# Sequence changes in a minibinder against 5-hydroxyisourate hydrolase

The target is 5-hydroxyisourate hydrolase from Orchesella cincta.

Target sequence: MASNPLTSHVLDTATGKPAVGIPVTLSKFENDVWRQISRKWAFQDTANRLRWTGWKSDIIEEFTPSKYKLTFETLAYYEGRGEKTFYPYIDVIFEIERSEEHYHVPILLSAYGYSTYRGS

Starting binder sequence: NEEIEELEEEIEDLKIEIYMLKQALKQLKQQDSETSKRLAKEAAEDLKELKKELKEVKKELKEEEEANQ

Modelled complex:
């Protein structure tokens, strides 16, 4: 099954465009610590849509029921734009119970606010 | 051939990702914060891995093309 069980994207709500080049780190909670299992950089997809998609085979082998964390390294994005932000980074922590489902965990980003939700 | 088309698409996606990561690295090197310096190092590491993956997928495509001759 060639699927992306976990996807995300970053939309810059001030510009209405993808926030390109933000590193997003996926971590899994194991043995009382967060273990980084993958890092992706937010880019526009090949269909020219406003989303980064997908962790591939490295996440498939490790994607079991557990607590997970996405860390969005947003500070450098705003530094490159000559802007300040309230957030040094943004962590989104969630728990997956049914690893066979597809999970979409995006962020709607501004310099002093964000929102996230679970999509599908 | 569906397998060849899938490998060709993967190669194009990797080329785009490598290009965009090179641009991110260039931008990060122009920034002075400790966060930007750390991210530049991580971007350089990820770039090396993407280039290795591109080589491997290109090799797989060549082998698949030869198997279909």
């Amino acid at each position: 099954m060639a699927s992306n069980p976990l996807t995300s994207h970053v939309l810059d709500t001030a510009t209405g465009k993808p926030a390109v080049g933000i590193p997003v780190t996926l971590s899994k909670f194991e043995n009382d610590v967060w273990r980084q299992i993958s890092r992706k950089w937010a880019f526009q997809d090949t269909a020219n849509r406003l989303r980064w998609t997908g962790w591939k085979s490295d996440i498939i082998e490790e994607f079991t029921p557990s607590k997970y964390k996405l860390t969005f390294e947003t500070l450098a994005y705003y530094e490159g734009r000559g802007e300040k932000t309230f957030y040094p980074y943004i962590d989104v922590i969630f728990e997956i119970e049914r690893s066979e489902e597809h999970y979409h965990v995006p962020i709607l980003l501004s310099a002093y606010g964000y929102s996230t939700y679970r999509g599908s | 051939n569906e397998e060849i088309e899938e490998l060709e698409e993967e190669i194009e996606d990797l080329k785009i990702e490598i290009y965009m990561l090179k641009q991110a690295l260039k931008q990060l090197k122009q920034q002075d914060s400790e966060t930007s310096k750390r991210l530049a190092k991580e971007a350089a590491e990820d770039l090396k891995e993407l280039k290795k993956e591109l080589k491997e997928v290109k090799k797989e495509l060549k082998e698949e093309e030869e198997a279909n001759q």

All structures and outcomes described here are computed predictions, not experimental measurements.

1. The E53R candidate is predicted to bind about as strongly as the starting design, which remains the running best. Position 53, in the binder's second helix, makes no lasting contact with the target as either glutamate or arginine, which probably explains why reversing its charge matters so little.

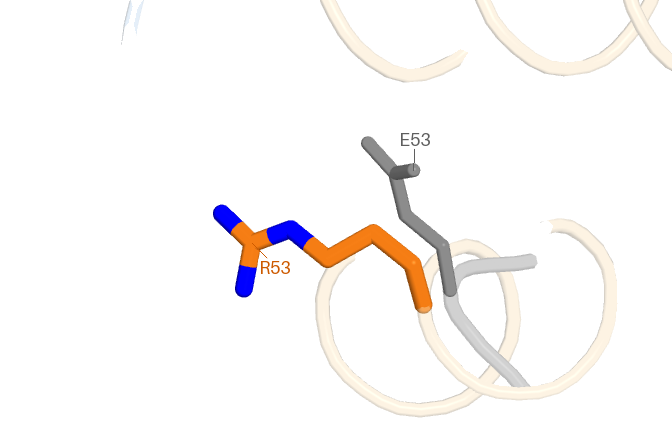
E53R, with the old side chain in gray and the new one in orange; target residues, blue in the close-ups, are too distant to appear here. Only one of the repeated predictions is pictured each time, with dashes for its possible hydrogen bonds; the description keeps to bonds found in a majority of the models.

2. Versus the running best, the Q31N candidate is predicted to be the weaker binder and is set aside. Q31, in the loop between the binder's helices, hydrogen-bonds to the backbone of target A76 and G80 and rests against E79 and G80. Asparagine keeps the amide but is one methylene shorter, and it only grazes target E79 and G80. The binder shifts on the target, and its S36 loses a hydrogen bond to target E79. The amide seems to need glutamine's length to reach the target backbone.

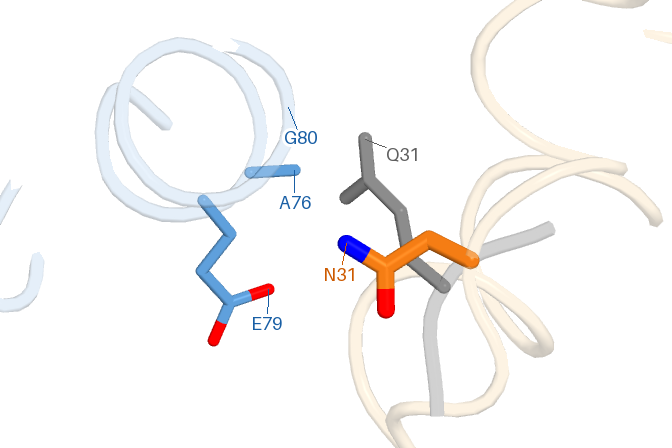
Q31N beside target A76, E79 and G80.

3. In the candidate carrying L28H and R38S, the binder's modelled hold on the target is weaker, and neither change is kept. In the running best, L28 of the first helix lies against target W41, while R38 of the second forms a salt bridge with target E73. The candidate cannot be placed reliably on the target, so its contacts are unknown. A more polar side chain at 28, the missing charge at 38, or both could be responsible.

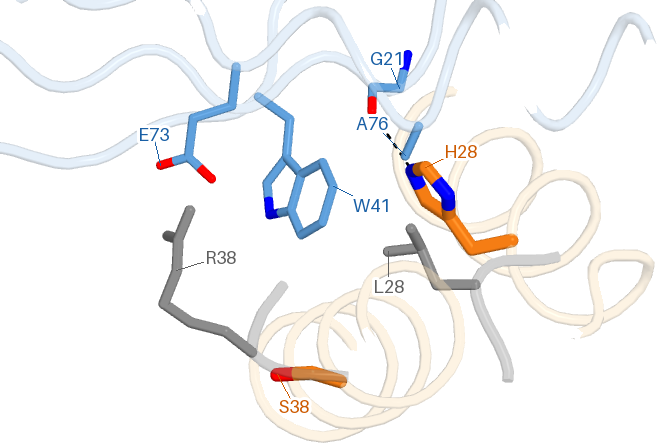
L28H and R38S with target G21, W41, E73 and A76.

4. As a result of E17R and E45D together, a great deal of predicted affinity is lost, and the running best stands. Beforehand, E17 in the binder's first helix sits against target F43, and E45 in the second just brushes target R39. No dependable bound arrangement emerges for the candidate, and this comparison cannot divide the loss between the charge reversal and the shortened acid.

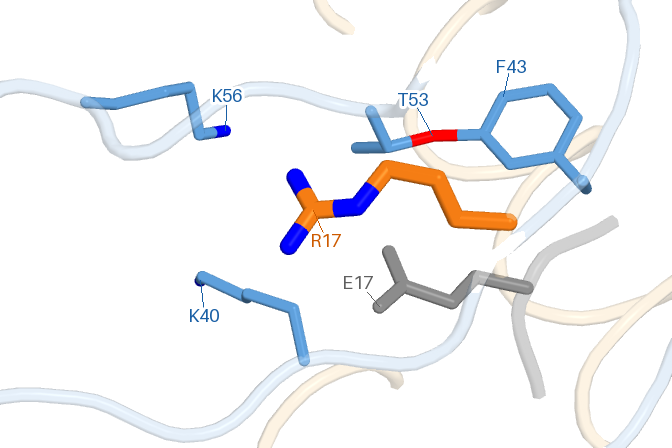
E17R with target K40, F43, T53 and K56.

5. Consider L28Y, which is predicted to improve binding and is carried forward in a new running best. Leucine at this first-helix position offers only nonpolar contact with target W41. Tyrosine keeps that contact, extends to target A76 and hydrogen-bonds to the backbone of target G21. A ring tipped with a hydroxyl appears to suit a site where nonpolar surface adjoins accessible backbone. The gain comes even though binder L39 loses contact with target E73 and binder E42 now lies near that like-charged residue.

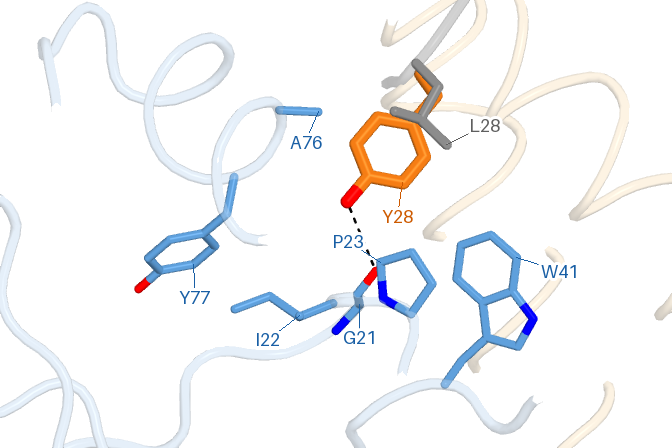
L28Y among target G21, I22, P23, W41, A76 and Y77.

6. Relative to the running best, E17R alone is expected to make a poorer binder, and it is not adopted. Arginine still lies against target F43, as glutamate does, but it brings a positive charge close to target K40. Elsewhere, binder R38 comes near the like-charged target R39, and binder D46 loses its salt bridge with that residue. Added positive charge plausibly sits badly with this basic stretch of the target, and may also account for part of the loss in candidate 4.

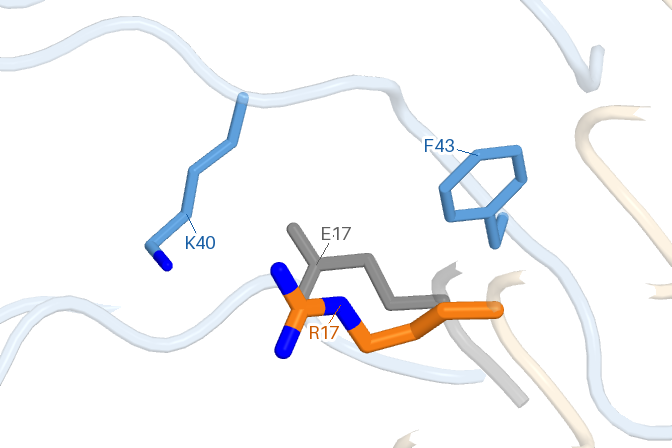
E17R beside target K40 and F43.

7. The candidate combining T35A and L39V is computed to bind more strongly than the running best and takes its place. Both positions lie in the binder's second helix. T35 only skims target L75 and A76, whereas alanine settles against L75. L39 contacts target P23, whereas valine also meets W41 and A76. Binder E45 gains a salt bridge with target R39, while binder Y28 gives up its contact with target W41. Smaller side chains may let the helix sit closer to this nonpolar patch, though neither change can be credited separately.

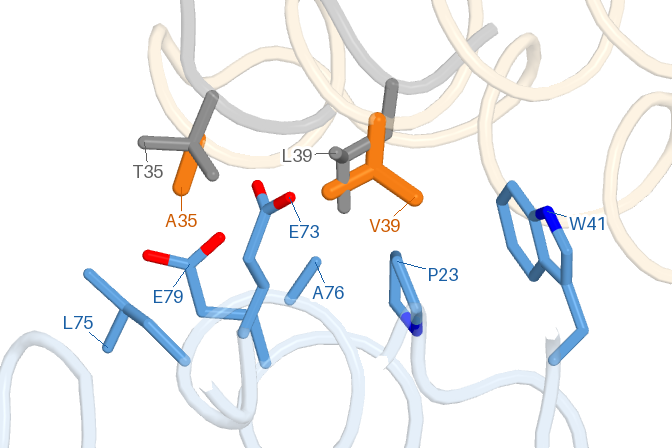
T35A and L39V with target P23, W41, E73, L75, A76 and E79.

8. Versus the running best, the E45D candidate is modelled as an about equally good binder, so glutamate stays. The shorter aspartate loses the salt bridge from the second helix to target R39 and finds no other stable partner. That bridge apparently contributes little, as is common for ion pairs exposed to water. The result also points toward E17R as the more damaging change in candidate 4, although the surrounding sequence now differs.

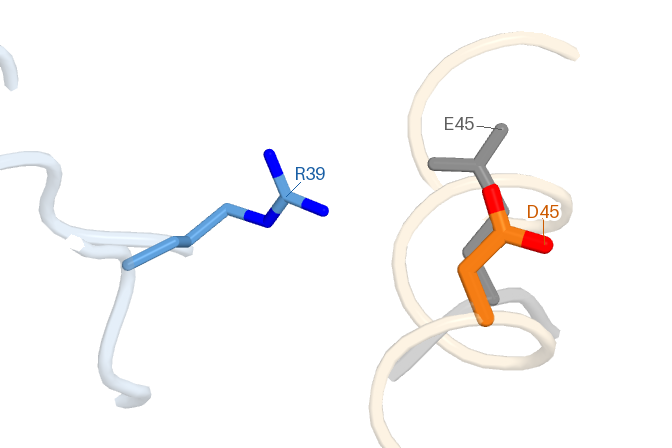
E45D beside target R39.

9. With E53R applied to the current running best, the binder's predicted hold on the target is essentially unchanged, and the change is not kept. As in candidate 1, neither side chain at this second-helix position engages the target in a sustained way.

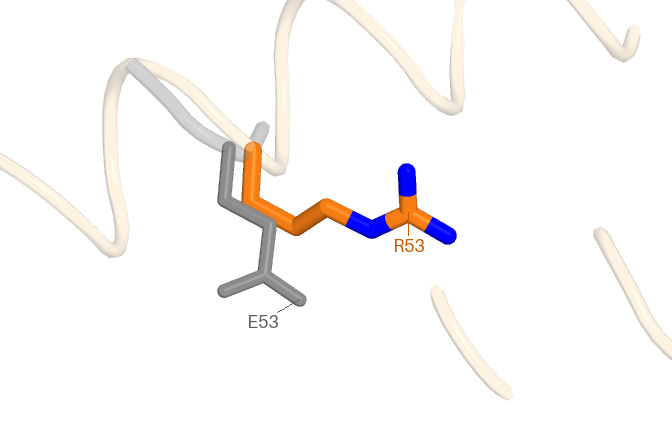
E53R, with no target residue near enough to be shown.

10. As a result of A24G, predicted affinity toward the target is reduced, and alanine is retained. A24, in the binder's first helix, has only marginal contact with target G21, and glycine has equally marginal contact with target F43. Binder Q31 also loses its hydrogen bond to the backbone of target A76. These small differences do not clearly explain the result. Glycine's flexibility tends to destabilize helices, which may be the real cost.

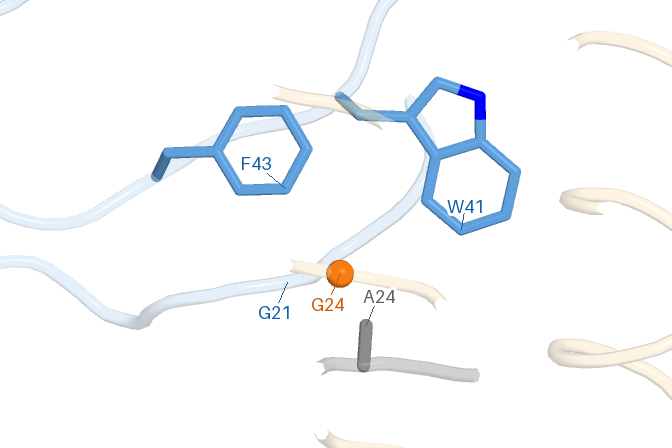
A24G with target G21, W41 and F43.

11. Consider D13E with I16Y, a pair of first-helix changes that improves computed binding and gives the new running best. D13 forms a salt bridge with target R51, which E13 scarcely contacts. I16 merely brushes target D45, whereas tyrosine lies along target Q44, D45 and T46 and hydrogen-bonds to the backbone of Q44 and D45. Binder E17 meanwhile loses contact with target F43. The contacts suggest that tyrosine's fit to this target loop outweighs the lost bridge, much as ring and backbone bonding go together at position 28, but neither change is tested alone.

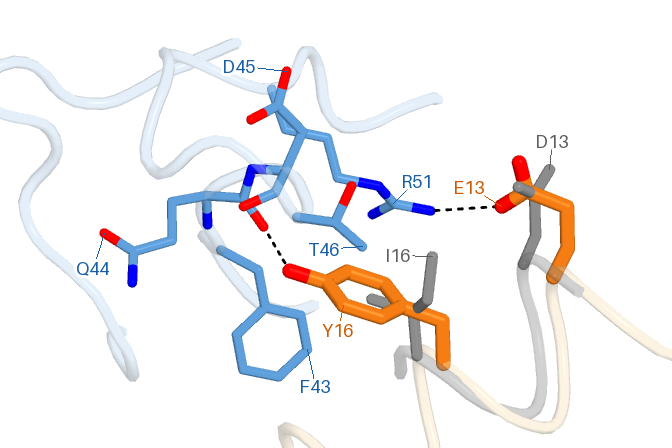
D13E and I16Y with target F43, Q44, D45, T46 and R51.

12. Relative to the running best, A24F with E53R yields a roughly equivalent binder in the prediction, and neither is carried forward. Where alanine hardly reaches target G21, phenylalanine spreads from the first helix over target V20, G21, W41 and F43. Binder R53 makes only a glancing contact with target W55. Binder E17 and E42 gain contact with target F43 and W41 respectively, but binder L21 loses its contact with F43. The large ring may be redistributing the packing more than strengthening it.

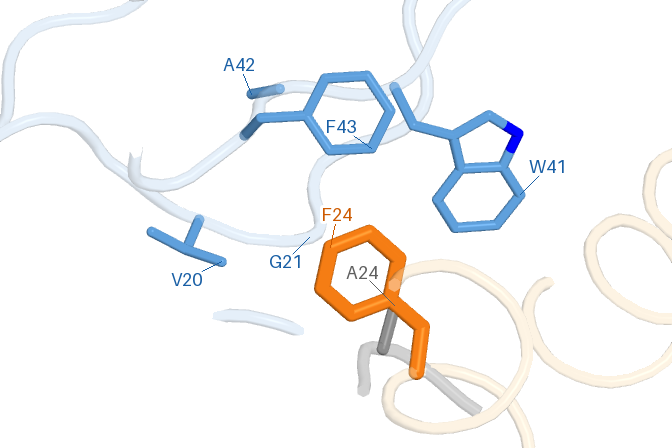
A24F among target V20, G21, W41, A42 and F43.

13. The candidate with L21Y and A35I is predicted to bind far less strongly than the running best and is discarded. Before the changes, L21 in the binder's first helix nestles against target W41 and F43, and A35 in the second meets target L75. The candidate has no trustworthy placement from which to read new contacts. Both changes add bulk where the surfaces already meet, so crowding at either or both is a reasonable inference.

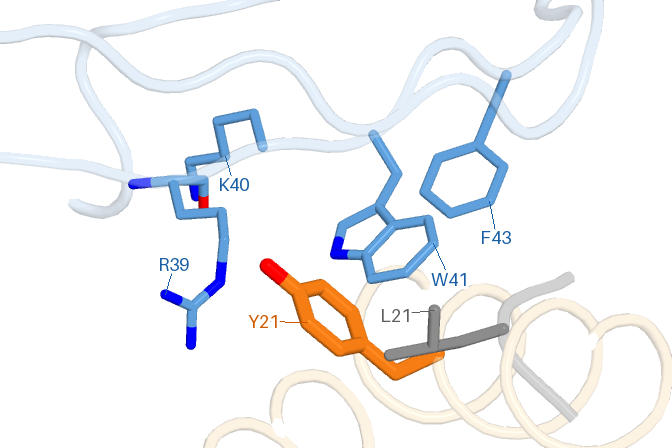
L21Y with target R39, K40, W41 and F43.

14. Versus the running best, the candidate with Q23Y and Q31I is expected to be the weaker binder, and both glutamines stay. Position 23, in the first helix, has no persistent target contact before or after. In the loop, isoleucine rests on target E79 and G80, but its side chain cannot make glutamine's hydrogen bonds to the backbone of target A76 and G80. Those bonds also disappear with Q31N, making their loss the likelier cause, although an effect of Q23Y is not excluded.

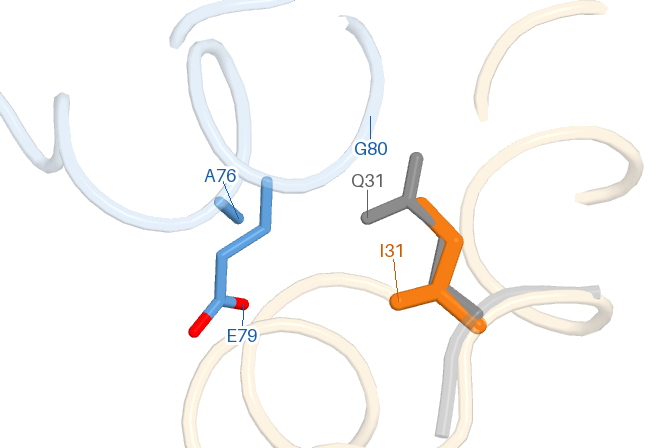
Q31I beside target A76, E79 and G80.

15. In the candidate carrying S36A and E53R, the binder's computed hold on the target is about the same, and the running best stands. S36, in the second helix, hydrogen-bonds to target E79, whereas alanine only lightly meets target A76 and E79. Position 53 remains disengaged. Binder A35 gains contact with target A76, and binder Q31 loses its bond to that residue's backbone. The lost bonds may be minor, or offset by the new packing and alanine's preference for helices.

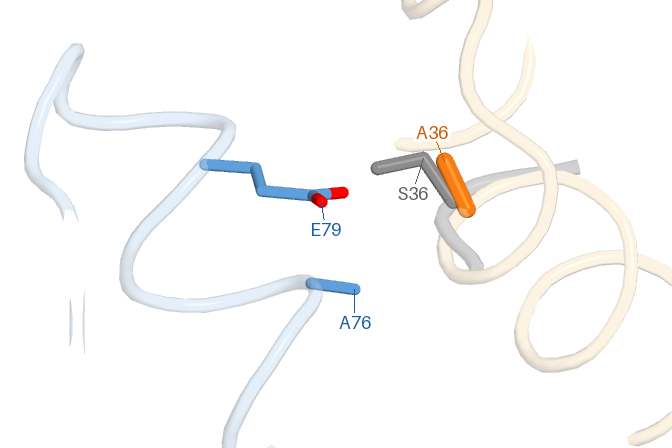
S36A beside target A76 and E79.

16. As a result of E53R and E65I, predicted affinity is neither appreciably gained nor lost, and neither change is kept. Both positions belong to the binder's second helix and lack steady contact with the target before and after, which is consistent with the neutral outcome.

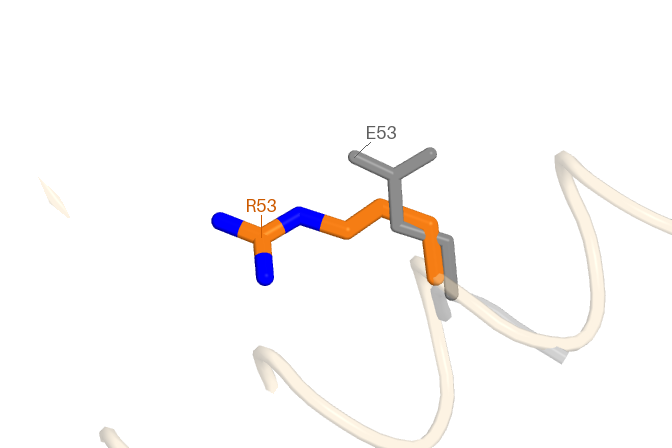
E53R, with no target residue within drawing distance.

The best design overall is candidate 11, which carries D13E, I16Y, L28Y, T35A and L39V. It is predicted to bind far better than the starting design, and its interface is modelled with confidence.

Final binder sequence: NEEIEELEEEIEELKYEIYMLKQALKQYKQQDSEASKRVAKEAAEDLKELKKELKEVKKELKEEEEANQ

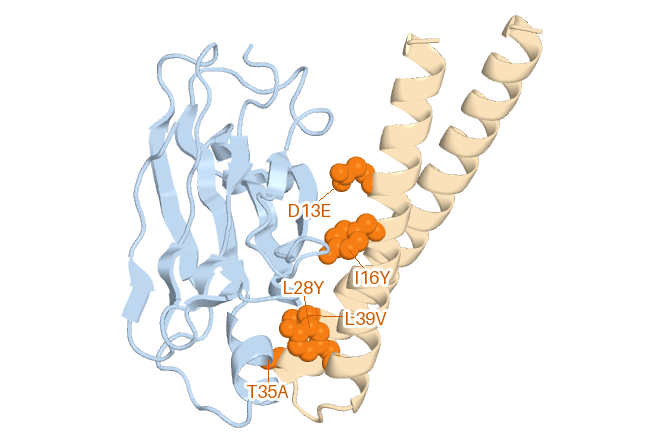
The whole final complex, with the target in pale blue, the binder in pale orange and the side chains that differ from the start as orange spheres.

Against this target, the predictions favor a nonpolar core flanked by side chains that hydrogen-bond to the target backbone. In the core, binder M20 and L21 cover target F43, binder L21, V39 and A43 meet target W41, and binder A35 meets target L75. Compact side chains are favored at 35 and 39, judged as a pair. The backbone bonds come from tyrosine at 16 to target Q44 and D45, tyrosine at 28 to target G21, and glutamine at 31 to target A76 and G80. Acidic binder residues E42, E45 and D46 face target R39, with D46 also bonding to target W41, and binder S33 and S36 bond to target E79. The interactions at 36 and 45 appear dispensable.

The predictions disfavor arginine at binder position 17, near target K40, glycine at 24, a shorter or nonpolar replacement for Q31, and added bulk at 21 and 35 together. Phenylalanine at 24 is tolerated without predicted benefit, as are the changes tried at 53 and 65, outside the main interface.